Side-chain replacements in a minibinder against molybdopterin molybdotransferase

The target is molybdopterin molybdotransferase from Paracoccaceae.

Target sequence: MQFDNILIVDWSGGNDRGKSPKKDAIWSTLIDGSTPVKPIYHRNRQVVEAYLHALCTEILAKNQTLLAGFDFPFGYPGTFAAQITGSENPLALWDHYAAHLTDTPTQNNRFALANQLNQLFPGIGPFWFNATKQTLPHLPHKGTARTNHGLPEKRLSETMAKGAFTCWQLGGAGAVGSQAITGMASLSRLRAAFPTQIAVWPFAPLTKPITLVEVWPSLYAPEIRAAQHLDEIKDAAQTRITAQIIAAAQSGGTLATHLAAPPAIAQKTEGWILGLPCPIHLGKNT

Starting binder sequence: SNESFEEQLVDLMQEFMQENGIDIFVDGQEEVDPDTKFSVEVYPKERNGKEVMGVGVYYENDDGPYVLTELSFPTEEFAEKFAEKFKELAAAN

The predicted pose of the binder on its target:
């Protein structure tokens, strides 16, 4: 598969309540053959969803292809998704999130939703970090309060991607749990808008004009540090450099190898990080 | 860098895991007050029924010490090495 357009999006799971936009909210970089390649700022998830919808419409109208990478987990460890949805299709969980998550710039029920989902598992957990002022009977504030929920802490991909945090922590520095919940809901809406044109790697064969992949820019941390411009926001640099690395792999003929079938558990339920087991920039002995 | 102390802590944790090929688990975390004094403790603990080495990162204000983050490491050697790197980070801020 050759992609005419490569987009990398640096996601954010938090709220957008302040008067002033945050500098590090959501960034994207699109590589479409034009120059210069410049990151694009998106104040919140609603803005980036509108951008994605417009971009997909334009790309499809041109009869072109898109690889769109997002820096949040596309799945959960073990049997989590199947227990929530009763479906062998891991994308049913994305649709479940879209149906049950309220997500406006200033209002989001992800902690209440996580509390409800925890009830479906034994003991306490797997989710934690109730950031609300309310006591939620099934969502602890601290991760040490979780017991006997029966699910792994990390996906297989995360055990290989050293430095990746778990999907269960909903808030705090470095947490990806809120990114996963909000991101899956947003991408479910995008899939619904283009119901025959989007494939999610690695859950489906790449036979559609638009392919969604999970990326983790920290795989390329040395390259990002080396190439970040003096005045560039780190998140913007992450999208630009990751997009350039992936585009270079395509031009060099190695991207298809990285998109080849990952482990069965990744394809079945957990998802996979593009660039594993070997980061794209390390595809040769250097 | 315009990174917050919390962002610098996340970077330290990610770099440490990558450099040493280990998993660090966050077991608790709170938001940081920028004027907070920090301390760090290495202690044995249990996680999911297994013995691991804990690193407690604490902050202090007028009401007493609070846990900024609780971490689990596979060995005492890694926990102690991380604690020393944290002290360097805290001293630079």

All structures and outcomes here are computed predictions, and none has been checked by measurement.

Where F25Y is made, the binder's predicted affinity is about preserved. In the binder's first strand, F25 rests against target E153 and K154, and tyrosine does the same. The ring appears to supply the contact, with little added by the hydroxyl. The starting design remains the parent sequence.

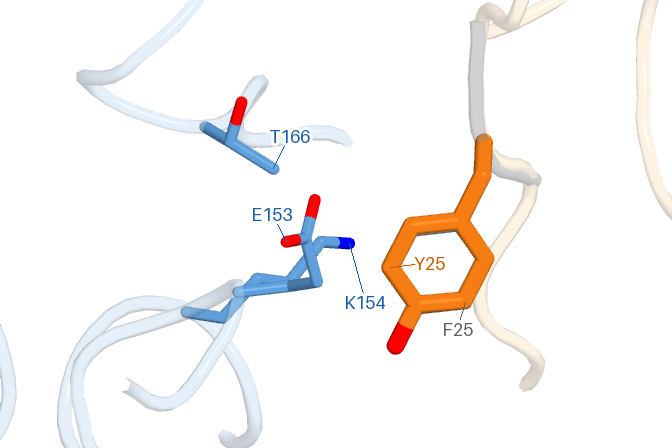
F25Y beside target E153, K154 and T166, with the old side chain gray, the new one orange and target residues blue. The close-ups each come from a single predicted structure, whose polar contacts are dashed; the discussion ignores those that don't recur across predictions.

If E70H is introduced, the prediction is impaired binding. E70, in the binder's fourth strand, only grazes target T144, yet the mutant cannot be placed reliably on the target. So small a contact does not explain the loss. E70 stays.

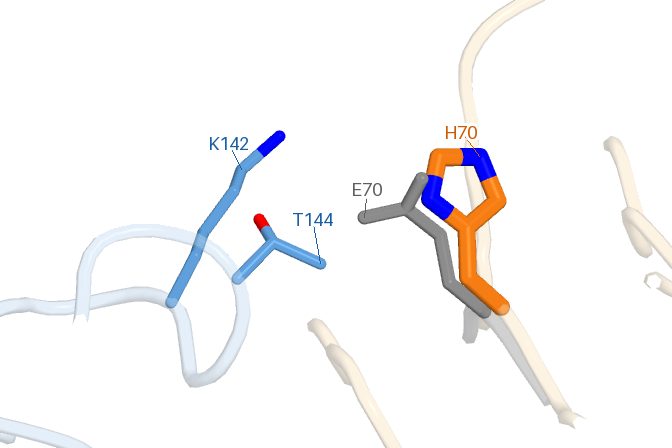
E70H near target K142 and T144.

It would seem that D23Q leaves predicted affinity lower. From a binder loop, D23 forms salt bridges with target K154 and K162, while the mutant has no dependable binding mode. Glutamine can hydrogen bond but is neutral, so these lysines probably need a negative partner. D23 is kept.

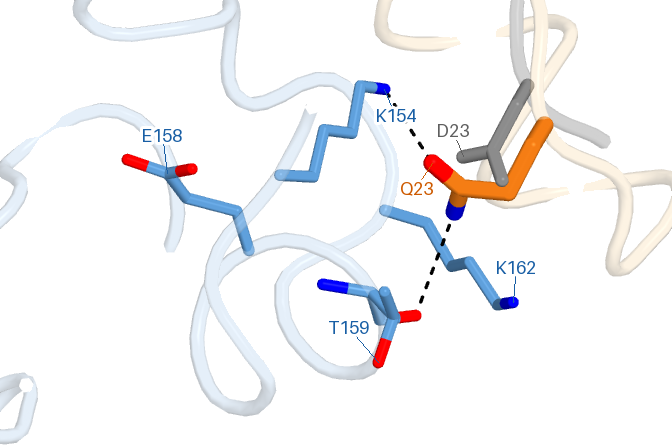
D23Q among target K154, E158, T159 and K162.

Set against the parent sequence, E41K is predicted to outperform it. Neither side chain at this second-strand position makes lasting contact with the target, and elsewhere binder Q18 loses a hydrogen bond to the backbone of target S218. The contacts do not account for the gain, though charge reversal might act through longer-range electrostatics or the binder's own fold. E41K joins the parent sequence.

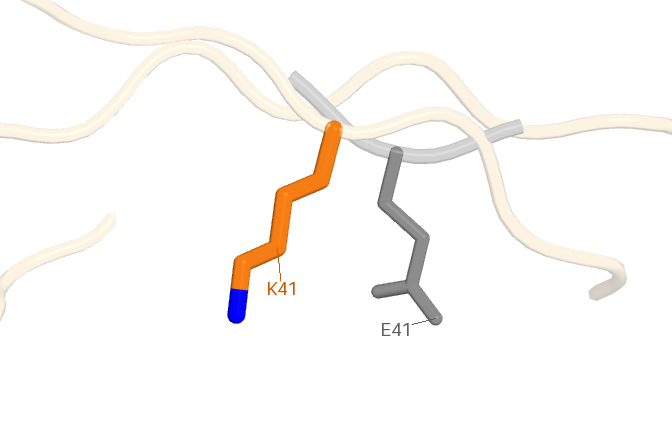
E41K, with no target residue close enough to draw.

Where E7R/E70D is made, modelled affinity stays about level. E7, in the binder's first helix, has no steady partner in the parent sequence. Arginine there makes a salt bridge with target D235 but also approaches target K234, so attraction and repulsion may cancel. Binder D70 brushes target T144, where E70 now has no lasting contact, and binder V26 loses its packing against target F165. Neither replacement is carried forward.

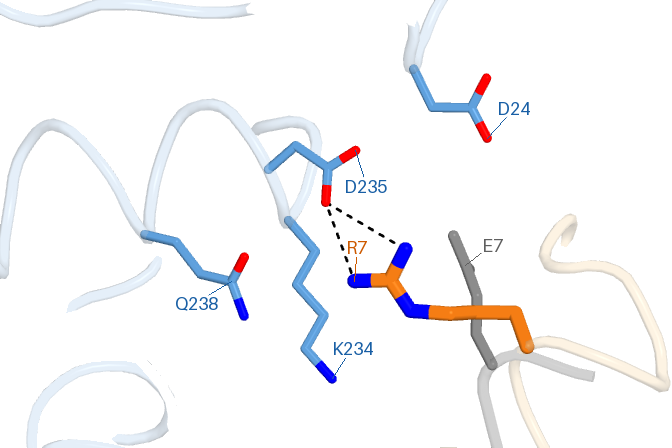
E7R near target D24, K234, D235 and Q238.

If Q14T is introduced, binding is expected to weaken. Q14, in the binder's first helix, hydrogen bonds to the backbone of target G163 and lies against both G163 and F165. Threonine touches target G163 and W216 but gives up the hydrogen bond and the F165 contact, presumably because it is too short. Binder Q18 regains its bond to target S218, which does not make up the difference. Q14 stays.

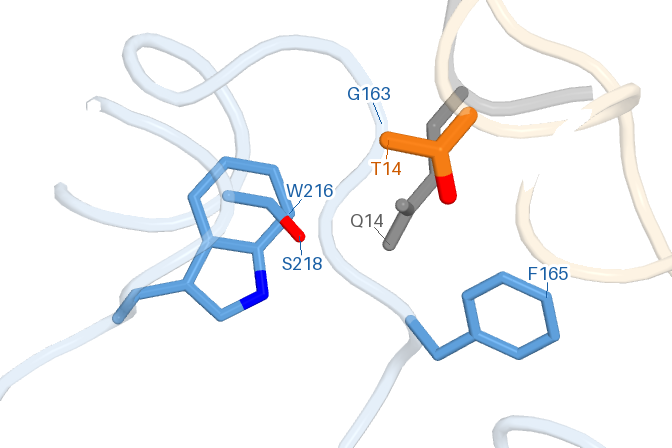
Q14T beside target G163, F165, W216 and S218.

E6I/I22A would seem to leave computed affinity lower. In the binder's first helix, E6 sits against target A173, which isoleucine hardly reaches. In the binder loop, A22 loses the faint contact of I22 with target K162. The binder also shifts: among other changes, its M13 leaves target F165 and its V10 leaves target G174, while its I24 and D27 settle against target F165 and W128, respectively. The effects of the two replacements cannot be separated, and both are dropped.

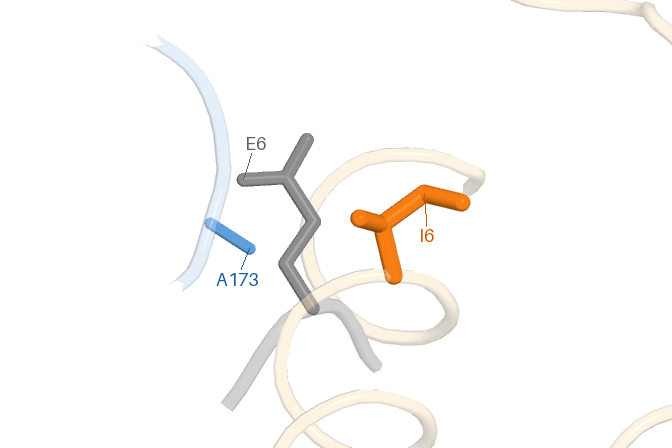
E6I next to target A173.

Compared with the parent sequence, Q14L/K45R is predicted to underperform. The mutant finds no reliable docking position. Leucine cannot make the side-chain hydrogen bond from binder Q14 to target G163, a possible cause that agrees with the threonine mutant. K45, in the binder's second strand, only skims target T144, but its replacement may contribute too. The parent sequence is unchanged.

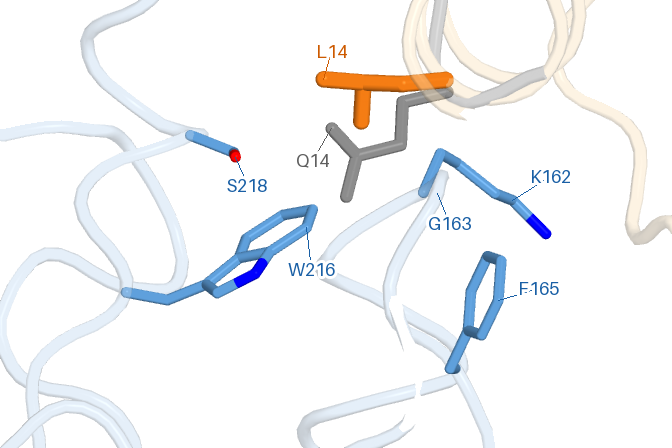
Q14L among target K162, G163, F165, W216 and S218.

Where F73I is made, predicted affinity climbs sharply. Neither residue at this fourth-strand position holds a contact with the target. Elsewhere, binder F25 gains packing against target T166, and binder Q29 loses packing against target A173. These small changes do not readily explain so large a gain; the smaller, branched side chain may alter how the binder packs internally. F73I joins E41K in the parent sequence.

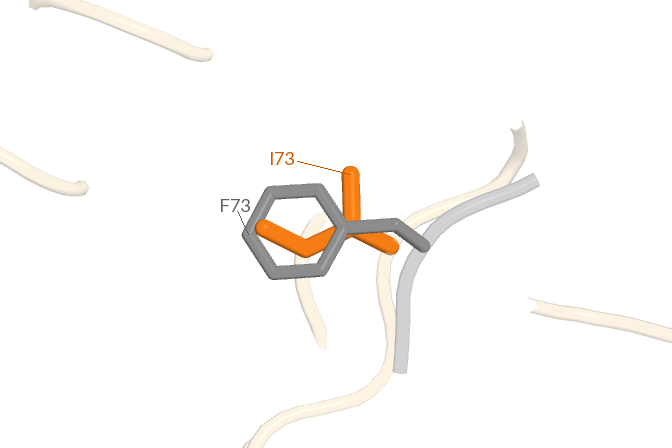
F73I, with no target residue near enough to show.

If M17E/E70Q is introduced, the computed verdict is severe impairment. M17, in the binder's first helix, covers target G163 and F165, whereas binder E70 has no stable contact. The mutant's placement is uncertain. Putting a carboxylate against an aromatic ring is a plausible cost, but E70Q also removes an acid, as the unfavorable E70H does, so either replacement could be responsible. Neither is kept.

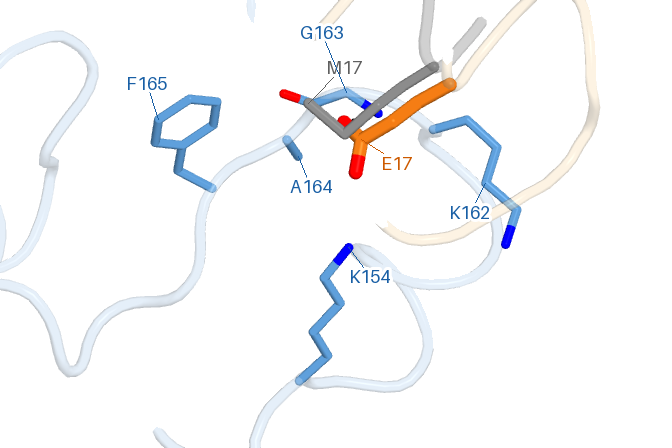
M17E near target K154, K162, G163, A164 and F165.

It would seem that G21S leaves modelled affinity far lower. Glycine and serine both make only glancing contact with target K162, but nearby binder D23 loses its salt bridge to that lysine. Glycine allows backbone angles that other residues resist, and the loop may need them to position D23. G21 is retained.

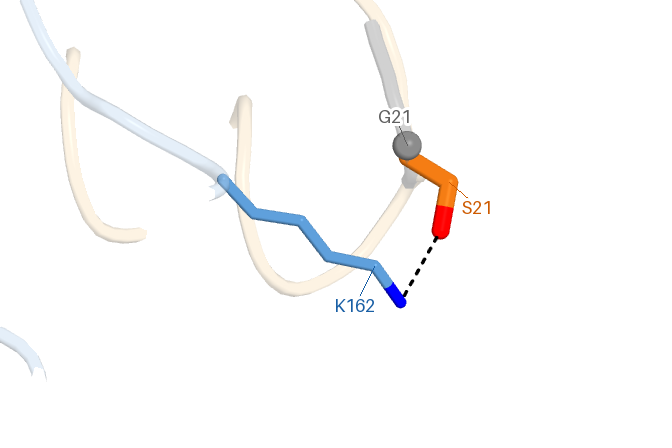
G21S beside target K162.

Against the parent sequence, Q18T is predicted to fall far short. Q18, in the binder's first helix, lies along target K162 and hydrogen bonds to its backbone, while threonine scarcely reaches target K162 and G163. Farther away, binder E6 comes off target A173, binder E30 loses a salt bridge with target K142, and binder E7 is no longer near the like charge of target D24. Glutamine's reach may therefore help seat the whole binder. Q18 stays.

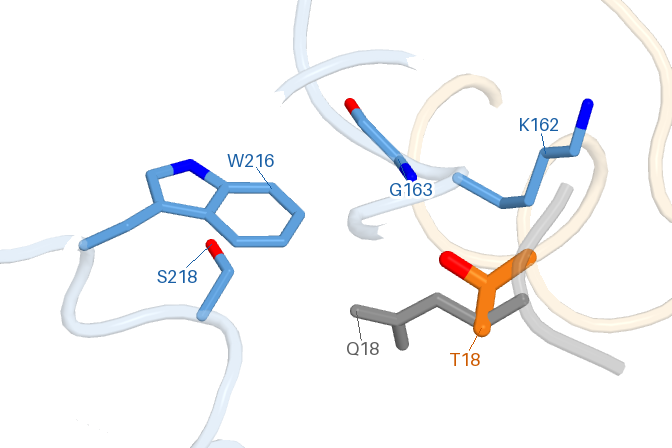
Q18T near target K162, G163, W216 and S218.

Where V26N is made, expected affinity drops steeply. In the binder's first strand, V26 nestles against target W128, F165 and Q169. Asparagine keeps the W128 and Q169 contacts and adds a hydrogen bond to the backbone of target A173, but loses F165. That bond probably cannot repay the cost of stripping water from an amide in this aromatic patch. V26 is kept.

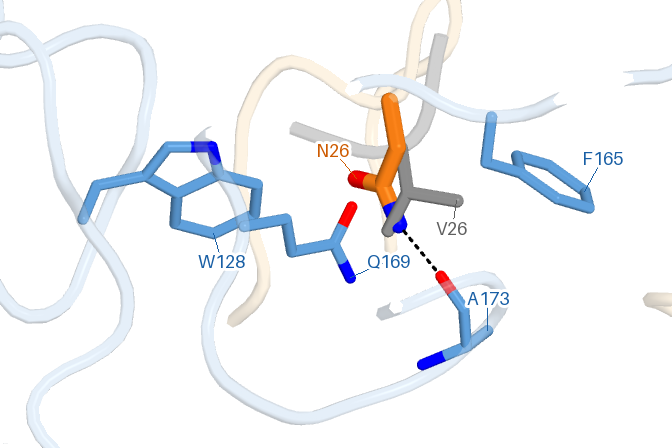
V26N among target W128, F165, Q169 and A173.

If F25Y/Q29E is introduced, the prediction is improved binding. Binder Y25 keeps the contacts of phenylalanine with target E153, K154 and T166. Along the same strand, Q29E trades a hydrogen bond to the backbone of target A173 for packing against target F129 and a backbone hydrogen bond with target H141. Since F25Y alone is neutral, Q29E is the likelier source of the gain, although that comparison involves an earlier parent sequence and Q29E is not tested alone. Both are carried forward.

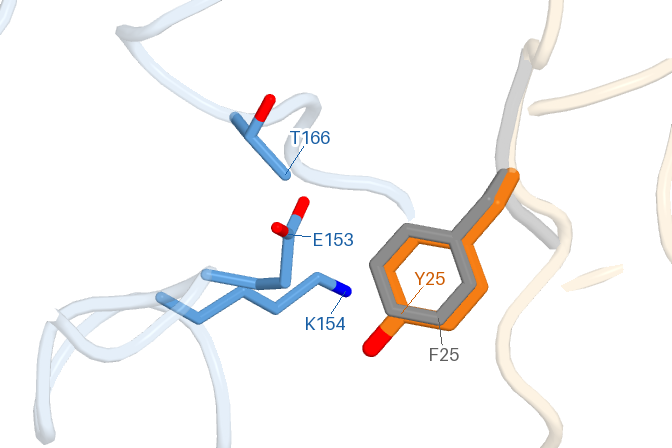
F25Y against target E153, K154 and T166.

The best design overall carries F25Y/Q29E/E41K/F73I and is predicted to bind far better than the start.

Final binder sequence: SNESFEEQLVDLMQEFMQENGIDIYVDGEEEVDPDTKFSVKVYPKERNGKEVMGVGVYYENDDGPYVLTELSIPTEEFAEKFAEKFKELAAAN

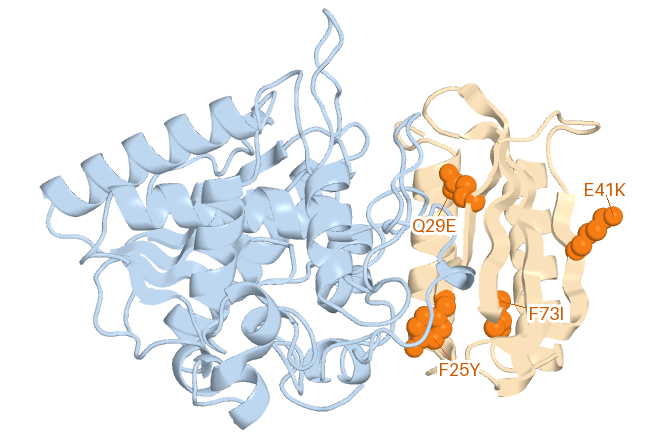
The final complex, with the target pale blue, the binder pale orange and the side chains that differ from the start as orange spheres.

The predictions favor a binder that meets this target with a helix, a loop and a strand. On the helix, nonpolar V10, M13 and M17 cover target F165, and the long amides of binder Q14 and Q18 reach the target backbone at G163 and K162. Acids meet the surrounding positive charges: binder E3 and D11 pair with target K234, binder E15 with target R225, and binder E30 with target K142. In the loop, the favored arrangement is glycine at 21 and an acid at 23, facing target K154 and K162.

Along the binder strand, the predictions favor an aromatic ring at 25, either phenylalanine or tyrosine, and a nonpolar side chain at 26 against target W128. Binder D27 pairs backbone to backbone with target G143 and T144, and binder E29, tried together with Y25, suits the site by target F129. Away from the interface, binder K41 and I73 help for reasons the contacts do not reveal. The changes to avoid are shortening the glutamines at 14 and 18, neutralizing D23, giving position 21 a side chain and making position 26 polar. Less certainly, the predictions also disfavor a charge at 17 and loss of the acid at 70.